# Mutations of a minibinder against a BrnT family toxin

The target is a BrnT family toxin from Acidobacteriota.

Target sequence: MRFDWNPEKAKENEKKHEGVSFEEAVQIFYDEKAVEDYDDEHSDAKEIRFVRIGNSSKRLLRVSFTVREDETDDEIIRIISVRKGKSKEEEIYYEQNR

Starting binder sequence: QSEEEIEERIRSIRRRLRRILMRIFRAILEALDELEERIREAGGGDDPDAREIVERLRERVKEIMRIIYQIWLAILRVIAEALRRRQ

Predicted structure:
């Protein structure tokens, strides 16, 4: 899996969301227990978005992302935002993994 | 097969299926945009009934797309379980 993002958005996100980095967000894509859903509120025909709830090495995160294709048919996961998981995300994650 | 080979196969299948899903979702959203425009035109642009129909339609399509996505994830889980069981 490959990842990219806008560096300025990553900095803004860290300021807004308690220092959570996009580098940490990458880790949840290797969490086999992660929960994922379509982000119907922020998707449109030009950009389809998803939300992933998963554990990093530090904590539960909620990551918003989209998927791009490169010329070699590989997926590129573009990270749009990340924040710490809250009570709702914890319920979703731990209920599915009981 | 090694555990790493199995997980790579699962990731490969996930990528291919996600590509198909993305094409379907884009087509649905483009069709929805067109249908909403036609409804607004039929209502003269400012009809409150046309606006309500468009809002309800959009909400229903969003629900359906979430359901489709969960079905897609369930299919992937079945495939992954089958591949892992062959160990």
């Amino acid at each position: 899996m490959r990842f990219d993002w806008n560096p300025e958005k990553a900095k803004e996100n860290e300021k807004k969301h308690e220092g959570v980095s996009f580098e940490e967000a990458v880790q949840i894509f290797y969490d086999e227990k992660a929960v994922e859903d379509y982000d119907d509120e922020h998707s449109d025909a030009k950009e389809i978005r998803f939300v992933r709830i998963g554990n990093s090495s530090k904590r539960l995160l909620r990551v918003s992302f989209t998927v791009r294709e490169d010329e070699t048919d590989d997926e590129i996961i573009r990270i749009i935002s990340v924040r710490k998981g809250k009570s709702k995300e914890e319920e979703i994650y731990y209920e599915q993994n009981r | 097969q090694s555990e790493e080979e199995i997980e790579e196969r699962i990731r490969s299948i996930r990528r291919r299926l996600r590509r198909i899903l993305m094409r379907i979702f884009r087509a649905i959203l483009e069709a929805l945009d067109e249908l909403e425009e036609r409804i607004r035109e039929a209502g003269g642009g400012d009809d409150p009934d046309a606006r309500e129909i468009v809002e309800r339609l959009r909400e229903r399509v969003k629900e359906i797309m979430r359901i489709i996505y969960q079905i897609w994830l369930a299919i992937l889980r079945v495939i992954a379980e089958a591949l892992r069981r062959r160990q």

All structures are computed models, and every binding outcome is a prediction drawn from them, not a measurement.

## 1. R18->G, L21->E

In the starting binder, the initial baseline, helix 1 residue R18 forms salt bridges with target E36 and E75 and rests against V67. Binder L21 makes no lasting contact. Predicted affinity annotation (R18->G, L21->E): a large decline from the baseline. No reliable complex emerges. Glycine removes the charge pairing and may weaken the helix, although L21->E could also contribute.

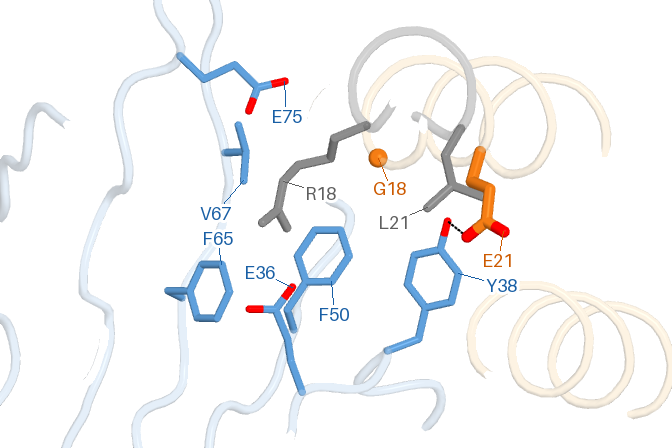
R18->G and L21->E near target E36, V67 and E75, with old side chains gray, new ones orange and target residues blue. Only one of the repeated predictions is pictured each time, with dashes for its possible hydrogen bonds; the text goes by what most predictions agree on, which may be fewer bonds.

## 2. R18->Q, M22->Q

Binder R18 pairs with target E36 and E75, while M22, a turn along, lies against I48, F50 and V67. After these mutations, the binder is predicted to roughly match the baseline in affinity. Q18 meets target F50, F65 and V67, and Q22 hydrogen-bonds to T66 and the V67 backbone. These contacts, with a new salt bridge from binder R14 to target E36, may offset the lost pairing.

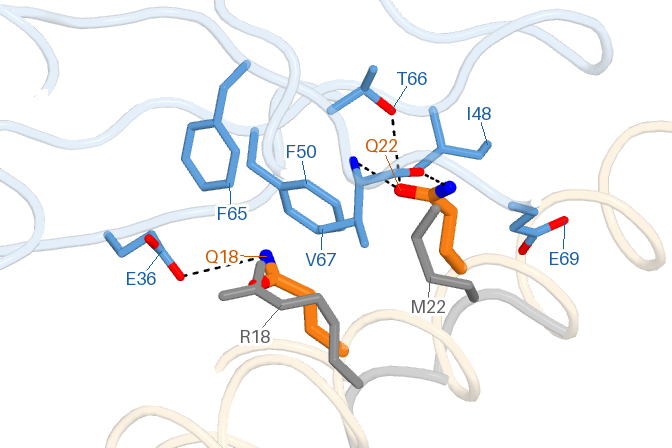
R18->Q and M22->Q near target I48, F50, F65, T66 and V67.

## 3. R18->V, L29->M

Binder R18 reaches target E36 and E75, and L29, further along helix 1, covers the target loop at D44 and A45. Modelled binding with this pair worsens sharply. The binder docks differently, with V18 against target Y38 and F50 and M29 disengaged. Short, nonpolar valine may be unable to maintain the original placement, but neither mutation is isolated.

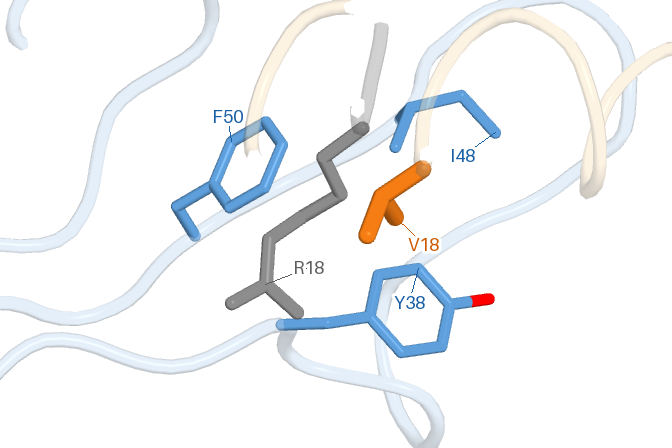
R18->V near target Y38, I48 and F50, with the old binder superposed on the new pose.

## 4. E7->A, I13->L

Early in helix 1, binder E7 sits near the like-charged target E32, and I13 has no persistent contact. Predicted affinity annotation (E7->A, I13->L): an improvement over the baseline. A7 rests against target E32, while L13 stays off the interface. Relief of charge repulsion is plausible, though I13->L could act through the fold. This mutant becomes the baseline.

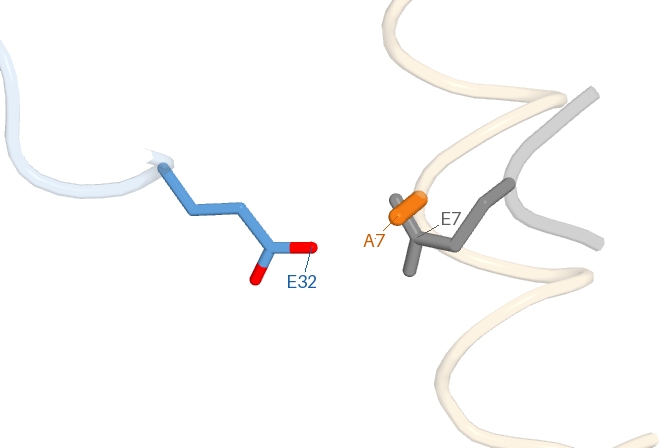
E7->A beside target E32.

## 5. E63->R, M65->Q

On helix 2, binder E63 has no regular target contact, and M65 leans on target Y38. After these mutations, the binder is expected to gain affinity over the baseline. Q65 keeps that packing and adds a hydrogen bond to Y38, while R63 grazes target D40. The added bond and the charge reversal near an acidic surface may both help. Both mutations are carried forward.

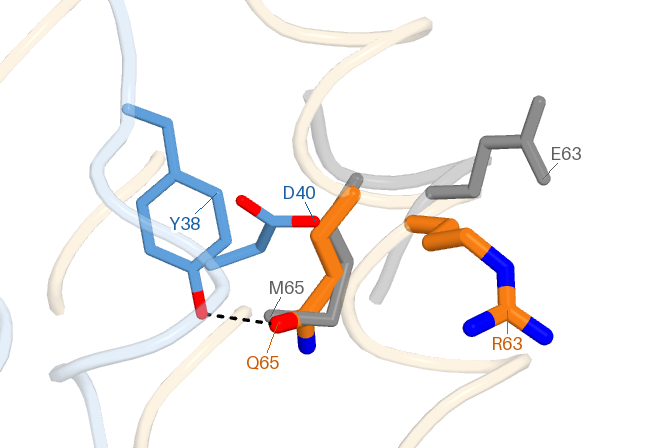
M65->Q and E63->R near target Y38 and D40.

## 6. R23->F, Y69->F

Binder R23, on helix 1, forms a salt bridge with target E69. Binder Y69, on helix 2, hydrogen-bonds to target E36 and lies across E36, D37, Y38 and F50. Predicted binding with this pair holds. F23 disengages, and F69 retains the packing without the hydrogen bond, suggesting that the ring matters more than its hydroxyl.

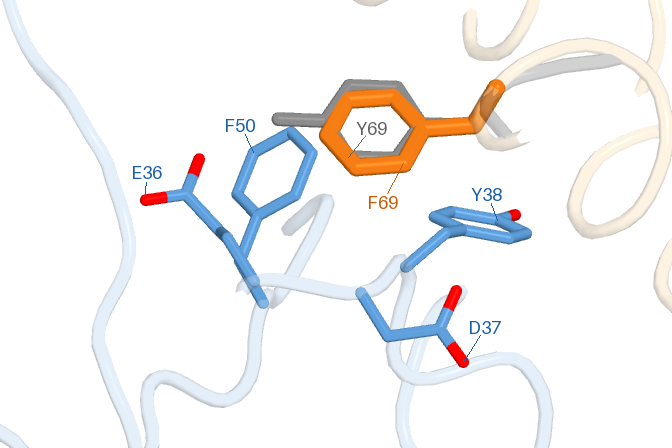
Y69->F against target E36, D37, Y38 and F50.

## 7. M22->Q, R26->Y

Binder M22 contacts target I48, F50 and V67, and R26, a turn later, also meets I48. Predicted affinity annotation (M22->Q, R26->Y): no clear departure from the baseline. Q22 touches target I48 and F50 and hydrogen-bonds to the V67 backbone. Y26 spreads over target A45, E47 and I48, bonding to the I48 backbone. The added polar contacts may merely repay the cost of displacing water.

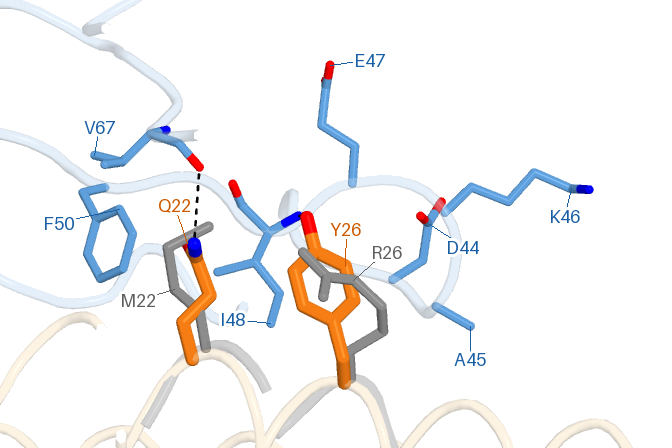
M22->Q and R26->Y near target A45, E47, I48, F50 and V67.

## 8. R19->H, R66->M

Binder R19 touches target E69, and R66, on helix 2, forms salt bridges with target D37 and D40. After these mutations, the binder is predicted to lose much affinity relative to the baseline. H19 and M66 touch the same partners, but the bridges at position 66 vanish, as does that between binder R23 and target E69. Packing alone apparently cannot replace charge pairing.

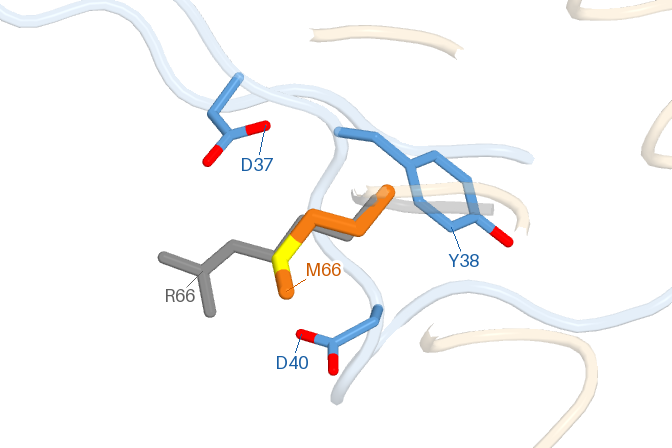
R66->M near target D37, Y38 and D40.

## 9. F25->Q, E30->D

On helix 1, binder F25 rests on target Y38, and E30 brushes A45. Computed binding with this pair worsens greatly. D30 remains marginal. Q25 hydrogen-bonds to target Y38 and touches I48, but binder Q65 loses its own bond to Y38, and R18 and R26 lose packing. Losing the aromatic ring seems the likelier cause.

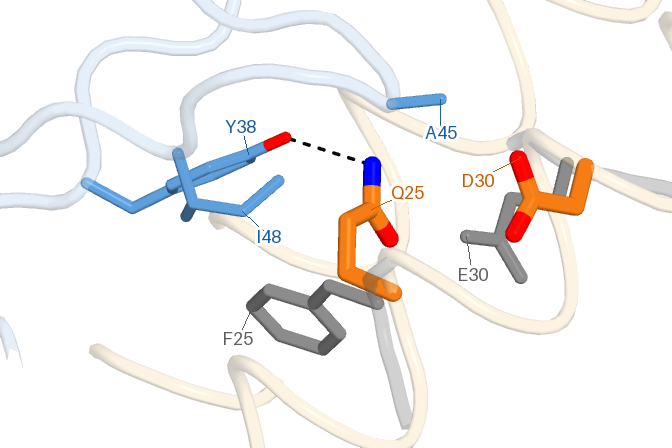
F25->Q and E30->D near target Y38, A45 and I48.

## 10. R11->E, K62->N

Binder R11, on helix 1, pairs with target E32. Binder K62, on helix 2, hydrogen-bonds to the backbone of target D40 and S43. Predicted affinity annotation (R11->E, K62->N): essentially unchanged from the baseline. E11 loses contact, while N62 preserves the backbone bonds and adds a bond to target Y38. Position 62 appears to need hydrogen bonding more than charge.

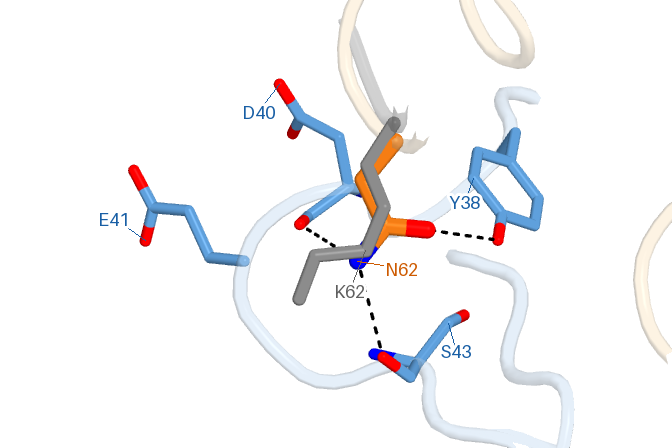
K62->N near target Y38, D40 and S43.

## 11. R66->Y, Q70->I

Binder R66 bridges to target D37 and D40, and Q70, a turn later, hydrogen-bonds to D37 and the E36 backbone. After these mutations, the binder is expected to show a large loss in affinity relative to the baseline. The models give no dependable pose. Bulky, uncharged replacements probably leave this acidic stretch short of polar partners.

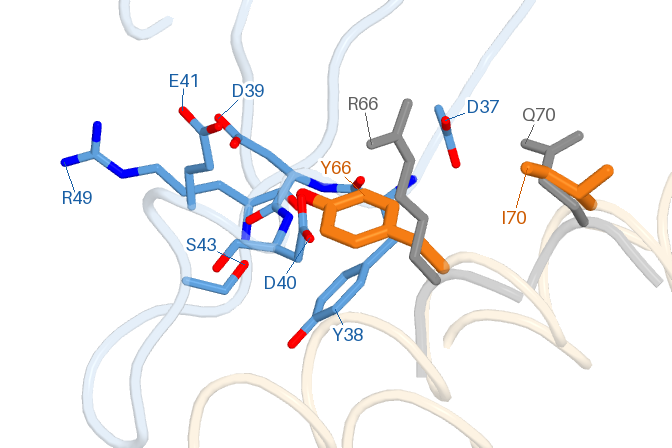
R66->Y and Q70->I near target D37, Y38 and D40, with the mutant superposed on the baseline pose.

## 12. R18->Q, R66->N

Binder R18 pairs with target E36 and E75, and R66 with D37 and D40. Predicted binding with these mutations worsens severely. Q18 hydrogen-bonds to target E36 and N66 to D40, but the salt bridges disappear and binder Y69 and Q70 lose packing. Since mutant 2 tolerates R18->Q, suspicion falls on R66->N or the combined loss of charge.

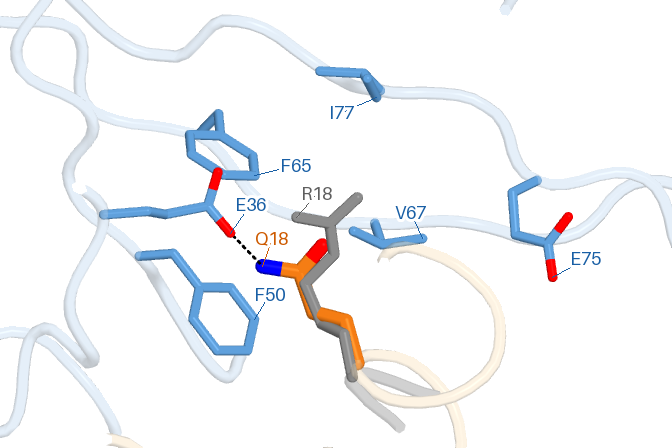
R18->Q near target E36, F50, V67 and E75.

## 13. R11->T, R18->M

Binder R11 pairs with target E32, while R18 bridges to E36 and E75 and lies against F50 and V67. Predicted affinity annotation (R11->T, R18->M): a steep decline from the baseline. No trustworthy pose is obtained. Mutant 10 tolerates replacing R11, so methionine, which offers length without polar bonding to the glutamates, is the likelier cause.

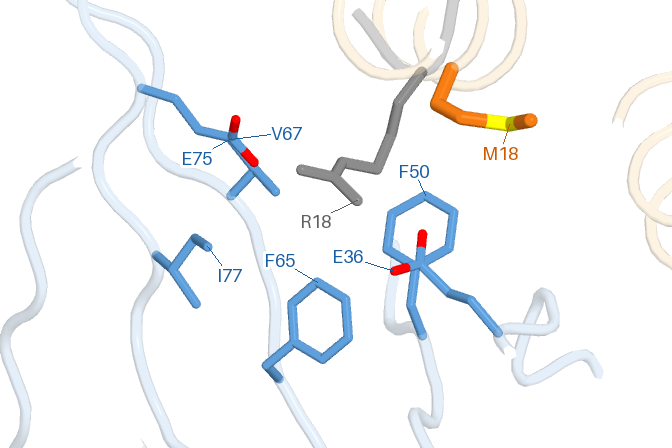
R18->M near target E36, F50, V67 and E75, with the mutant superposed on the baseline pose.

## 14. R66->L, Y69->H

Binder R66 engages target D37 and D40, and Y69 spans E36, D37, Y38 and F50. After these mutations, the binder is predicted to fall far below the baseline in affinity. L66 touches only target Y38. H69 hydrogen-bonds to target D37 and the Y38 backbone but leaves E36, and binder Q70 loses contacts. Both the missing charge and the smaller ring may be costly.

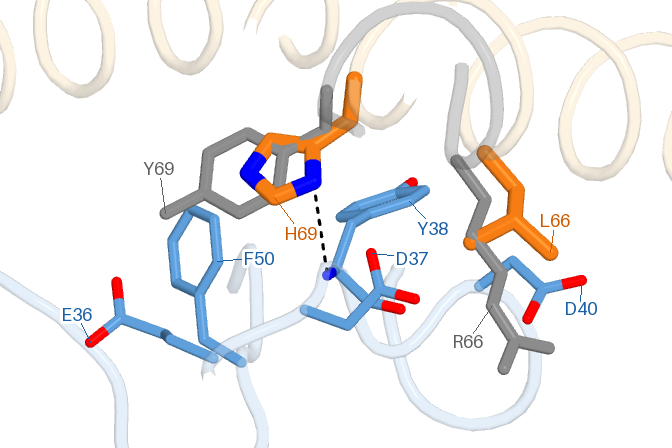
Y69->H and R66->L near target E36, D37, Y38, D40 and F50.

## 15. A82->E, Q87->R

Binder A82, late in helix 2, and the terminal Q87 make no sustained target contact. Modelled binding with this pair holds. E82 and R87 are also off the interface, which probably explains the indifference to their charges.

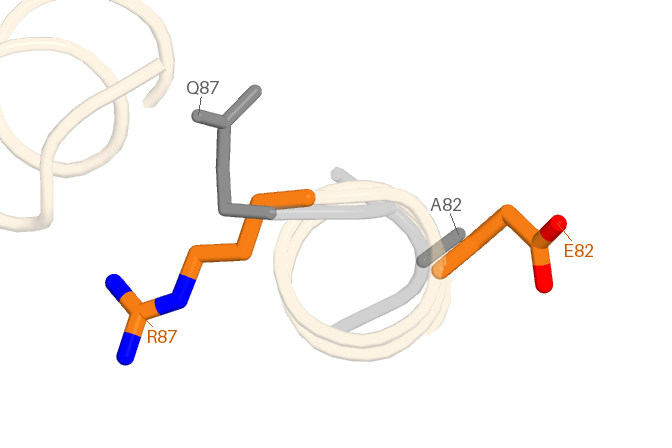
A82->E and Q87->R, with no target residue near enough to draw.

## 16. M22->I, L73->E

Binder M22 lies against target I48, F50 and V67, while L73, on helix 2, only skims E36. Predicted affinity annotation (M22->I, L73->E): an improvement over the baseline. I22 keeps the same partners, and E73 places like charge near target E36. Binder R11 gains packing on target M1 and Y30, and R18 shifts from F50 and V67 toward E75. Less flexible isoleucine may suit the hydrophobic patch, but the contacts do not clearly explain the gain. Both mutations enter the baseline.

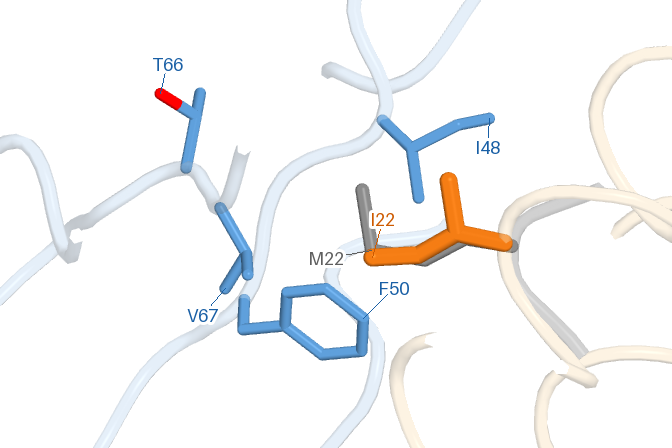
M22->I against target I48, F50 and V67.

## 17. I53->A, Q70->S

On helix 2, binder I53 has no stable target contact, and Q70 hydrogen-bonds to target D37. After these mutations, the binder is expected to remain about level with the baseline in affinity. Neither new residue engages the target, while binder R26 gains a bond to the target A45 backbone. The bond from position 70 thus seems dispensable.

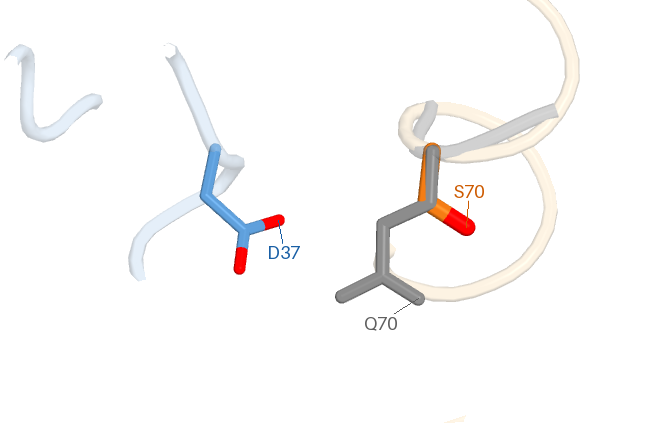
Q70->S near target D37.

## 18. A7->R, Q70->L

Binder A7 lightly touches target E32, and Q70 bonds to D37. Predicted binding with this pair worsens. R7 rests on target E32 without a salt bridge, and L70 only grazes E36 and D37. Binder R66 loses its bridge to target D40, and R11 leaves Y30. As serine is tolerated at position 70, hydrophobic bulk may disturb this acidic site, though R7 could share responsibility.

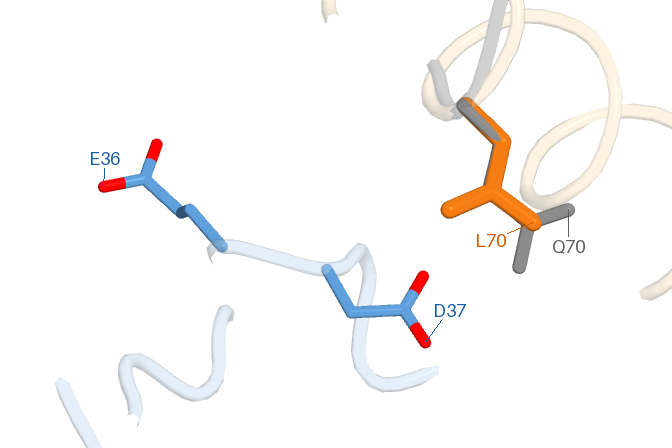
Q70->L near target E36 and D37.

## 19. R19->L, E73->P

Binder R19 forms a salt bridge with target E69, and binder E73 lies near target E36. Predicted affinity annotation (R19->L, E73->P): a large decline from the baseline. No convincing complex forms in the models. Leucine cannot pair with glutamate, and proline probably distorts helix 2, so either could be responsible.

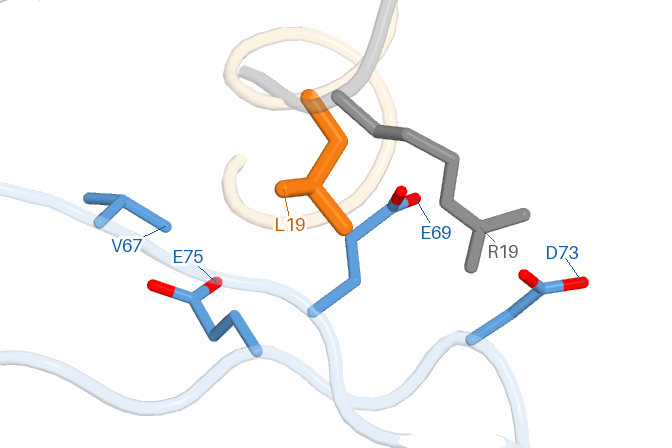
R19->L near target V67, E69, D73 and E75.

## Final design and the target's preferences

The best design is mutant 16, carrying E7->A, I13->L, M22->I, E63->R, M65->Q and L73->E. Its interface is modelled with confidence, and its predicted binding is far better than that of the starting binder.

Final binder sequence: QSEEEIAERIRSLRRRLRRILIRIFRAILEALDELEERIREAGGGDDPDAREIVERLRERVKRIQRIIYQIWEAILRVIAEALRRRQ

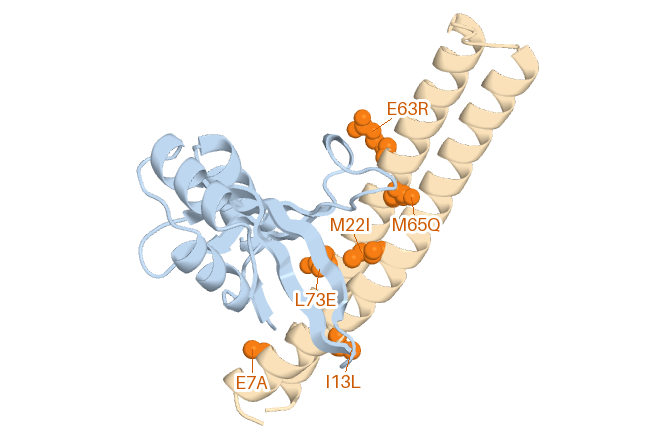
The final complex, with the target pale blue, the binder pale orange and side chains that differ from the start as orange spheres.

Because the mutations come in pairs, individual preferences are inferences. The predictions favor arginines facing the target's acidic residues: binder R66 at target D37 and D40, R18 at E36 and E75, and probably R19 at E69. Every mutant replacing R66 fares much worse, and position 18 tolerates only glutamine, in one of its pairings.

Between these sites, the predictions favor isoleucine at binder position 22 against target I48, F50 and V67, although glutamine is accommodated. They also favor phenylalanine at 25 against target Y38, and tyrosine or phenylalanine at 69 across target E36 to Y38 and F50. Hydrogen-bonding side chains suit binder positions 62 (lysine or asparagine) and 65 (glutamine), near target D40, S43 and Y38.

The models argue against an acidic residue at binder position 7, bulky hydrophobic residues at 70, and glycine or proline within the contacting helices. Above all, they disfavor trading the salt bridges of R18 and R66 for nonpolar contact.